Mutating a minibinder against dihydrofolate reductase

The starting design was a helical minibinder of 81 residues that sat against dihydrofolate reductase mainly through its first and fourth helices and its C-terminal tail. All structures and outcomes described here came from model predictions, not from experiments.

Target sequence: MKMATIVAMDEDGYIGKGNNLPWKLASDMARFKRLTEGDGFNSVIMGRKTWDSLPNSSRPLPERVNIVMSRDTNWQAEGAETALYVGRAIELAFAEGSEECWVIGGAQVYEMFLDRVDEIHVTTVHTTGSGEVGFPGWDRSGWSEEIIERLEADSDNEHGSTYSVWTKS

Starting binder: MEEVIEEIIRSVGKKLGSEEKEEEYRKLFLKHKDKVFSLQQNGEKAKLKSYIDSLLKDFNDREKEVIKNHLLDLAYLKVEV

In silico complex, binder last:
């Protein structure tokens, strides 16, 4: 099973503002959906704060096993499996027969999985100072970047962006 | 919190197929938990990893991987998700 992180951040490393994304990037949202759905045998891991931020129409995220991290042993959500700790979340994804498991946030969940993922998929949004919450400290030494795509701003994308895949060297 | 800690400890025994290894892990956790929590809470990630690695010297490679992952799970247990 492949473990991957997917994240969009500005050039300062900001990933969120309050409970919302700091930008509207239709191409990044389309890529997120395509990558995390894959062939229909993927799972997603998120924190409870990220789960609560999903619109009702996207909670659970369709075509994916939804795994929500919570420290509350009694917390349950319709359409999601719950995990109390990182190892349990990975075990649940594996038990569901997942081909790929995607870590989708928030900041604390990104940090907790940094040492567990094989790949980090980064959209660098070509702007600065966009938010309140940053991607966690990530020692990029020992990681190699492959730039996959550069996109310009347009009517559906507020900013230009660069999509990269980082793998351990 | 104690309920989650106990579940993590039992997971070691289940993954290694050994009640003896579960008990070894329980003793390891109880002895070192305050240091592990402190290093994580202070943001000392490099020291946390080095400290965990120093605890694993008497385990084989498979056991090291399982125990290291479970100690990291414990290290982040107080982080709100």
């Amino acid at each position: 099973m492949k473990m991957a992180t997917i994240v969009a951040m500005d050039e300062d490393g900001y990933i969120g503002k309050g409970n919302n994304l700091p930008w509207k990037l239709a191409s990044d949202m389309a890529r997120f959906k395509r990558l995390t759905e894959g062939d229909g045998f993927n799972s997603v891991i998120m924190g409870r704060k990220t789960w609560d931020s999903l619109p009702n129409s996207s909670r659970p995220l369709p075509e994916r096993v939804n795994i929500v991290m919570s420290r509350d042993t009694n917390w349950q959500a319709e359409g999601a499996e719950t995990a109390l700790y990182v190892g349990r979340a990975i075990e649940l994804a594996f038990a569901e027969g997942s081909e790929e498991c995607w870590v989708i946030g928030g900041a604390q969940v990104y940090e907790m999985f940094l040492d567990r993922v094989d790949e980090i998929h980064v959209t660098t949004v070509h702007t600065t100072g966009s938010g309140e919450v940053g991607f966690p400290g990530w020692d990029r030494s020992g990681w190699s970047e492959e730039i996959i795509e550069r996109l310009e701003a347009d009517s559906d994308n507020e900013h230009g962006s660069t999509y990269s895949v980082w793998t351990k060297s | 919190m104690e309920e989650v800690i106990e579940e993590i400890i039992r997971s070691v025994g289940k993954k290694l197929g050994s009640e003896e290894k579960e008990e070894e892990y329980r003793k390891l956790f109880l002895k070192h938990k305050d240091k592990v929590f402190s290093l994580q809470q202070n943001g000392e990630k490099a020291k946390l990893k080095s400290y965990i690695d120093s605890l694993l010297k008497d385990f084989n490679d498979r056991e090291k991987e399982v125990i290291k992952n479970h100690l990291l799970d414990l290290a982040y247990l107080k982080v709100e998700v």

The binder's first helix rested on target residues T73, L84 and Y85, while K45 and K49 in its third helix formed salt bridges with target E111 and D115. Its fourth helix ran past target R116, M112 and R71, and its tail reached target R48 and K49 (each chain had its own K49). Every mutant was built on the template, meaning the best design so far.

With K45L/K49H/D73S/Y76W, the binder was predicted to bind the target far worse, and it could not be placed reliably. The mutations took the charges out of salt bridges to target E111, D115 and R116, and enlarged the ring lying against target M112. Any of these could have contributed.

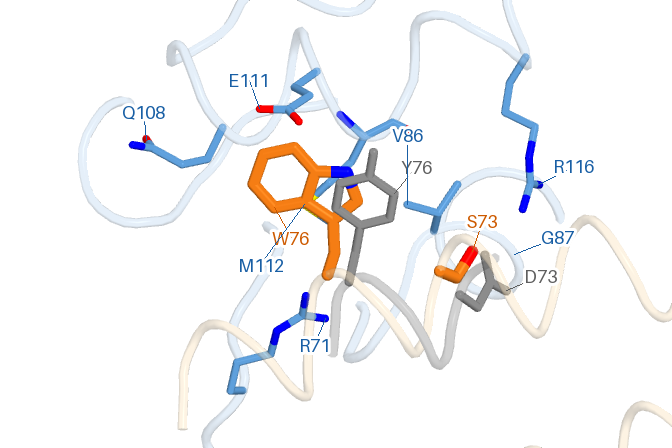
Y76W and D73S laid onto the template's pose near target R71, M112 and R116, with old side chains gray, new ones orange and target residues blue. In every panel, a dashed line is a polar contact in that particular model; some don't hold up in repeat predictions, and the text doesn't count them.

Following E7V/K15Y/Y76K/E80T, the complex showed severely impaired predicted binding and no dependable arrangement. In the template, E7 had leaned on target Y85, K15 had grazed target E91, Y76 had covered target E111 and M112, and E80 had paired with target K49. Losing an aromatic ring and a salt bridge together was a plausible cause.

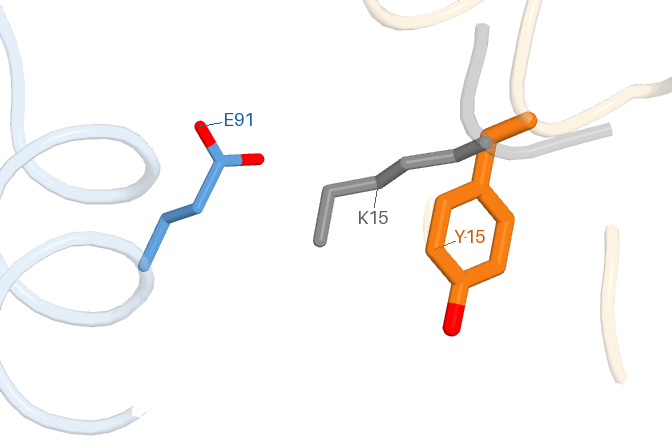
K15Y laid onto the template's pose, beside target E91.

Computed affinity following I5L/R10E/F37I/E80D decreased sharply, leaving the binder's position uncertain. Of these binder residues only E80 had made a steady contact, with target K49. The others could have mattered to the binder's own fold, however, so the shorter acid could not be singled out.

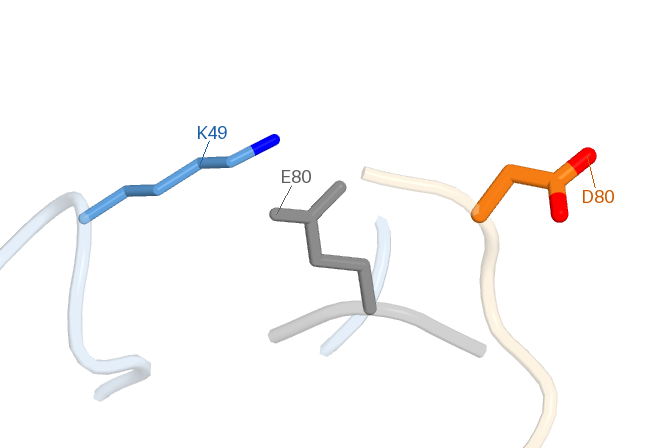
E80D laid onto the template's pose, beside target K49.

The V36I/A46E/K49H/F59Y mutant was predicted to bind more tightly than the template, and replaced it. At binder position 49, the salt bridge to target D115 gave way to a histidine that hydrogen-bonded to that aspartate and lay against it. The other three positions had no lasting target contact before or after, though they may have contributed indirectly.

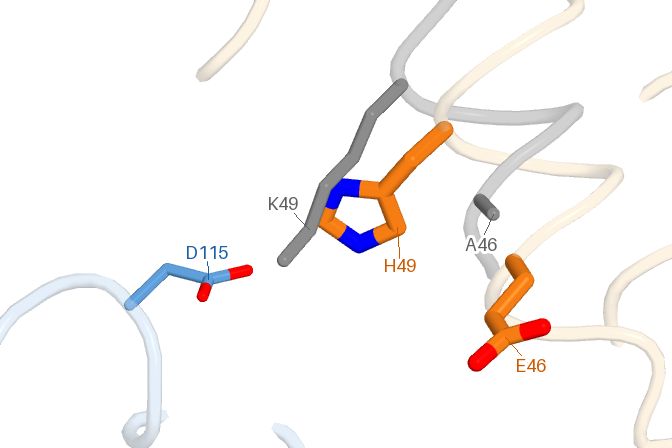
K49H and A46E, with target D115.

Relative to the new template, I8F/K14E/L72E/E80D greatly weakened the modelled association, and no clear binding mode emerged. Binder I8 had touched target Y85, where a phenylalanine might crowd, and binder E80 had paired with target K49. K14E and L72E added negative charge outside the binder's steady contacts. These effects could not be separated.

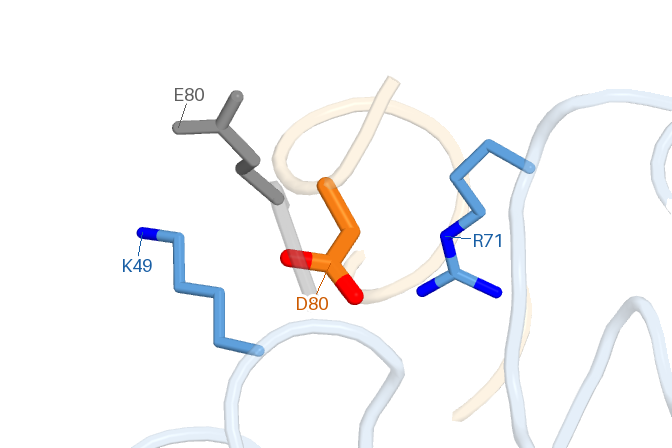
E80D laid onto the template's pose, near target K49 and R71.

When H49N was made, the binder was expected to bind better, and this mutant became the template. The asparagine gave up the histidine's hold on target D115 and found no regular partner. A salt bridge from binder K15 to target E91 also disappeared, so the contacts did not explain the gain.

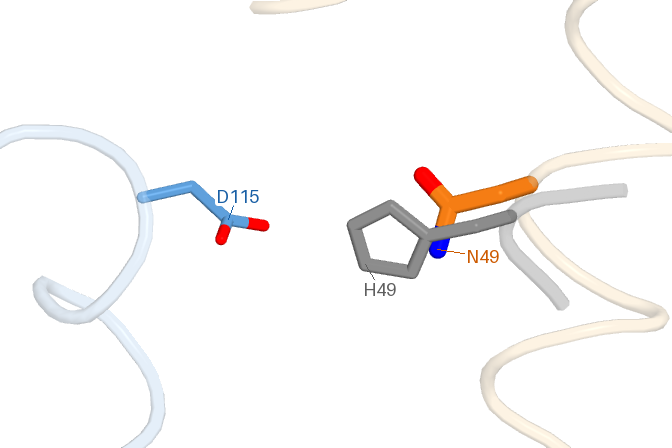
H49N, with target D115.

Following E7F/D73I/Y76Q/V81A, predicted binding was badly impaired, with no trustworthy placement. Binder D73 had bonded to target R116 and the backbone of target G87, which an isoleucine side chain cannot do. Binder V81 had nestled among target M69, S70, V109 and M112, a largely hydrophobic site that alanine would fill less well. The side chains facing target Y85 and E111 changed too, so the cause stayed open.

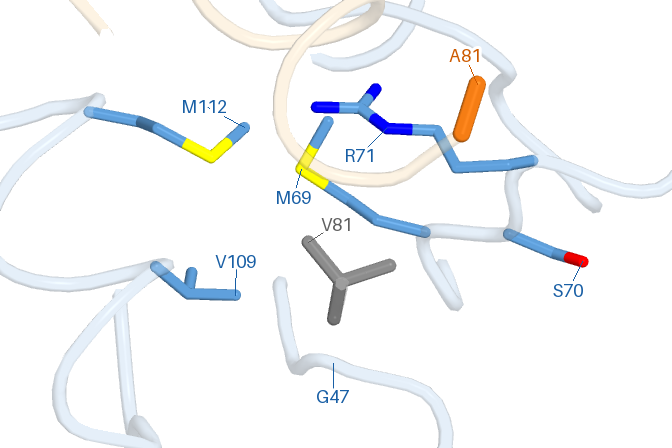
V81A laid onto the template's pose, among target M69, S70, V109 and M112.

Modelled affinity following V79S fell steeply. The valine had rested against target Q108 while its backbone hydrogen-bonded to target R71. Serine added a hydrogen bond to Q108, but the backbone bonds to R71 vanished at binder positions 76, 77 and 79. A branched, nonpolar side chain probably helped hold this stretch in the shape that the arginine needed.

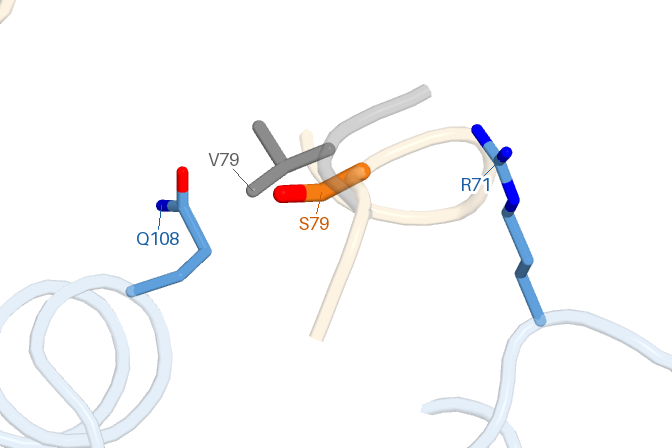
V79S, with target R71 and Q108.

The E3A/Y76I/V79W/E80K mutant was computed to bind far less tightly than the template, in an uncertain orientation. Binder E3 had held no regular contact, but the other mutations removed the ring over target M112, added bulk beside target Q108 and put a positive charge where target K49 could repel it.

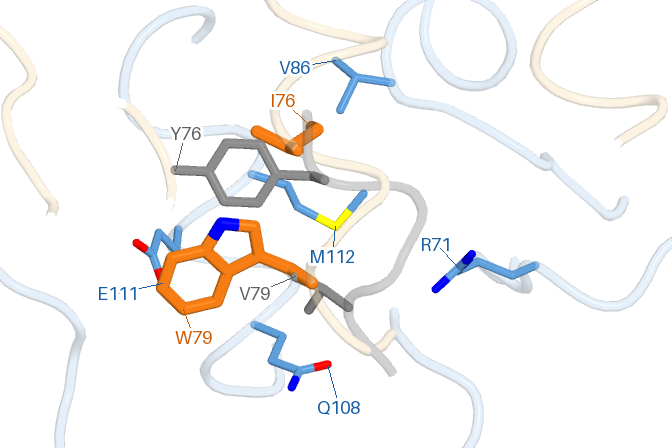
Y76I and V79W, with target R71, Q108, E111 and M112.

Compared with the template, K45V/D73M/Y76E/E80Y greatly weakened the predicted association and left its geometry unresolved. Binder K45 had only brushed target L114. Likelier causes were the loss of the acids paired with target R116 and K49, and the arrival of a glutamate beside the target's negatively charged E111.

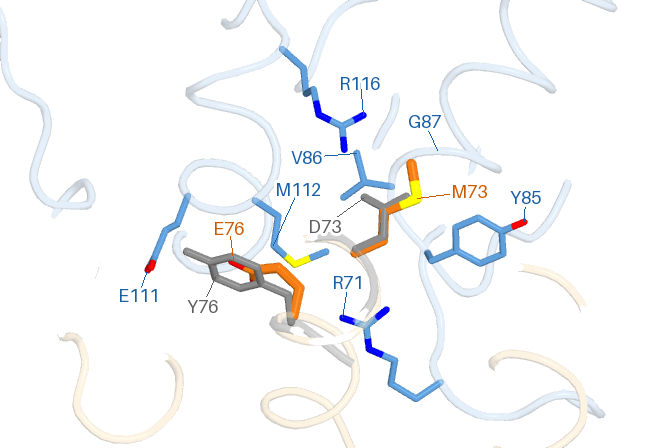
D73M and Y76E laid onto the template's pose, near target Y85, E111, M112 and R116.

With L71F, the binder was predicted to bind worse. Neither side chain at this fourth-helix position consistently touched the target, and binder E3 and K15 even gained bonds to target T73 and E91. The larger ring may have disturbed the binder's internal packing, but the contacts offered no explanation.

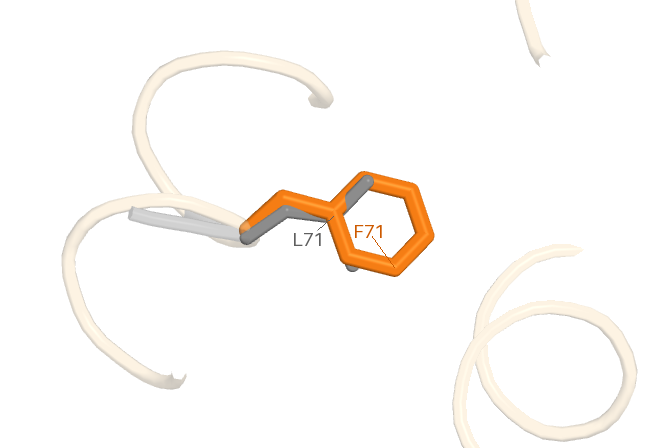
L71F, with no target residue close enough to draw.

Following N69D, the complex showed strongly impaired binding in the model. Both side chains lay against target R116, yet the aspartate formed no salt bridge with it, and binder D73 lost touch with target V86. Perhaps a new negative charge one helical turn from D73 unsettled that residue.

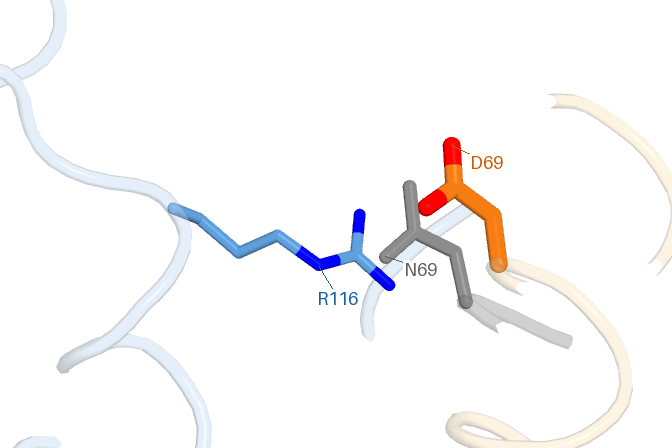
N69D, with target R116.

Expected affinity following I8F/E24K/L30E/S50K decreased greatly, and the model could not settle where the binder sat. Only binder I8 had been in steady contact, against target Y85. Either the extra bulk there or the charge changes in the second and third helices could have been responsible.

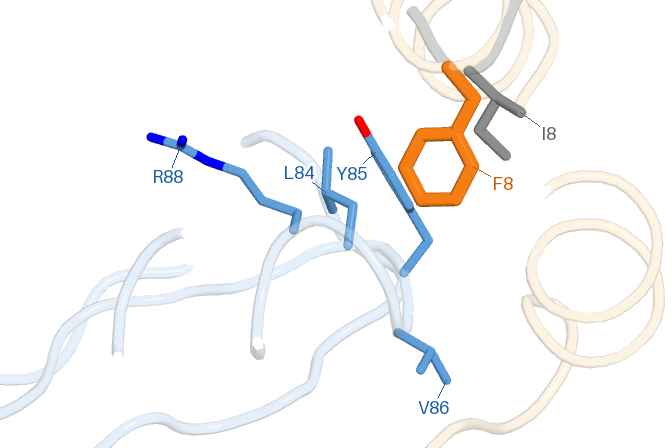
I8F laid onto the template's pose, near target L84, Y85, V86 and R88.

The E80S mutant was predicted to bind much less tightly than the template. The short, neutral serine lost the salt bridge to target K49 and only skimmed target R71 and Q108. Binder V81 also lost its backbone bond to that lysine, and binder Y76 its hydrogen bond to target E111, suggesting that the charge pair helped anchor the whole tail.

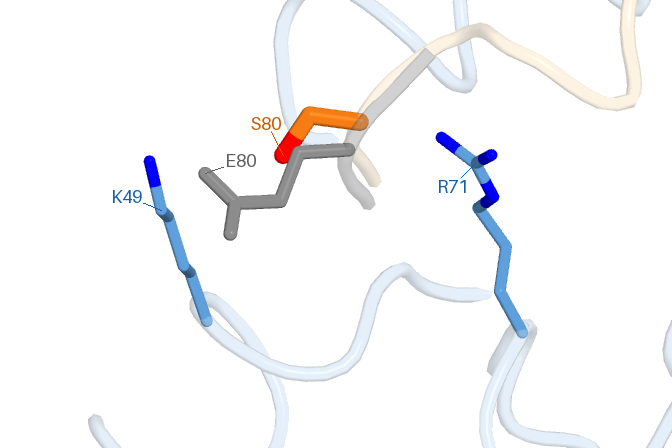
E80S, with target K49 and R71.

Relative to the template, S11Q/K45S/V79I/E80D severely weakened the computed association. Binder positions 11 and 45 had been marginal contacts. The isoleucine kept the backbone bond to target R71 and reached further, onto target E111 and M112, but the aspartate hardly met target K49, and binder V81 lost its backbone bond there. The mutations together may have shifted the tail.

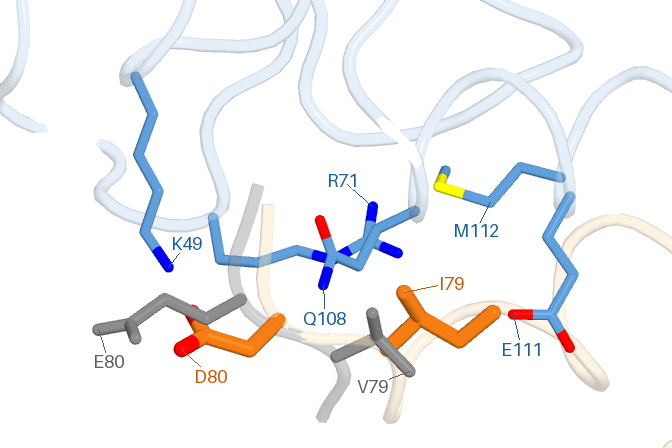
V79I and E80D, with target K49, R71, Q108, E111 and M112.

With E80D alone, the binder was predicted to bind about equally well, and the template was kept. The aspartate preserved the salt bridge to target K49 and also touched target R71. Charge seemed to matter more than length here, so the earlier losses involving E80D probably arose from the accompanying mutations or from the combinations.

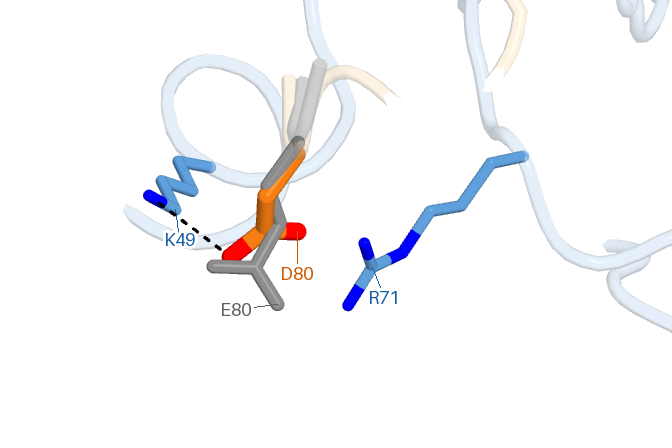
E80D, with target K49 and R71.

Following Y76K, modelled binding was heavily impaired. The tyrosine had covered target E111 and M112 and hydrogen-bonded to the glutamate. Lysine stayed on M112 and gained a salt bridge to target D115, but left E111. Binder N69 also parted from target R116, and binder V81 lost its backbone bond to target R48. A flexible, charged chain apparently could not stand in for the broad ring.

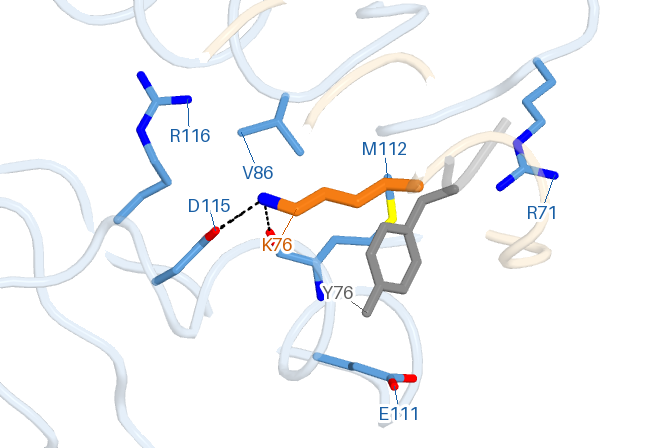
Y76K, with target R71, E111, M112, D115 and R116.

The best design was the template produced by H49N. It carried V36I/A46E/K49N/F59Y relative to the start and was predicted to bind far better, with a confidently modelled interface.

Final binder: MEEVIEEIIRSVGKKLGSEEKEEEYRKLFLKHKDKIFSLQQNGEKEKLNSYIDSLLKDYNDREKEVIKNHLLDLAYLKVEV

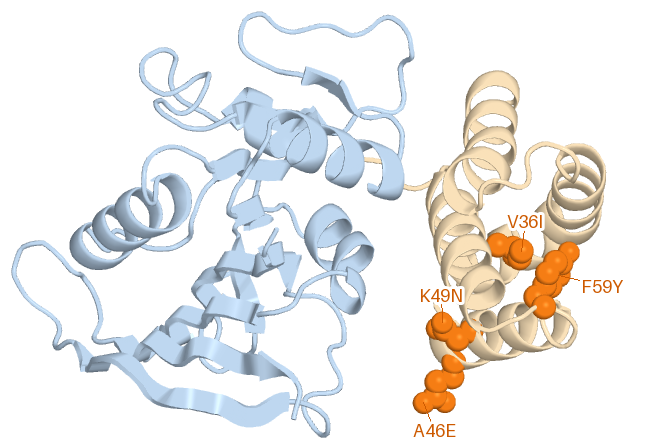
The whole final complex, with the target pale blue, the binder pale orange and side chains that differ from the start as orange spheres.

None of the retained mutations made a steady target contact in the final design, so their benefit remained unexplained. The interface was carried by the fourth helix and tail, supported by binder V4, E7 and I8 against target L84 and Y85.

From single mutants, the predictions favored a neutral amide at binder position 69 beside target R116, and tyrosine at 76 over target E111 and M112. In the tail they favored valine at 79, with the nearby backbone bonded to target R71, and an acid of either length at 80 for target K49. The aspartate at 73 and the hydrophobic valine at 81 also looked well suited, although they were only changed alongside other residues.

The predictions argued against an acid at binder position 69, phenylalanine at 71, lysine at 76 and serine at 79 or 80. Overall, they favored keeping the tail's backbone bonds to target R48, K49 and R71 over gaining a new side-chain bond at their expense.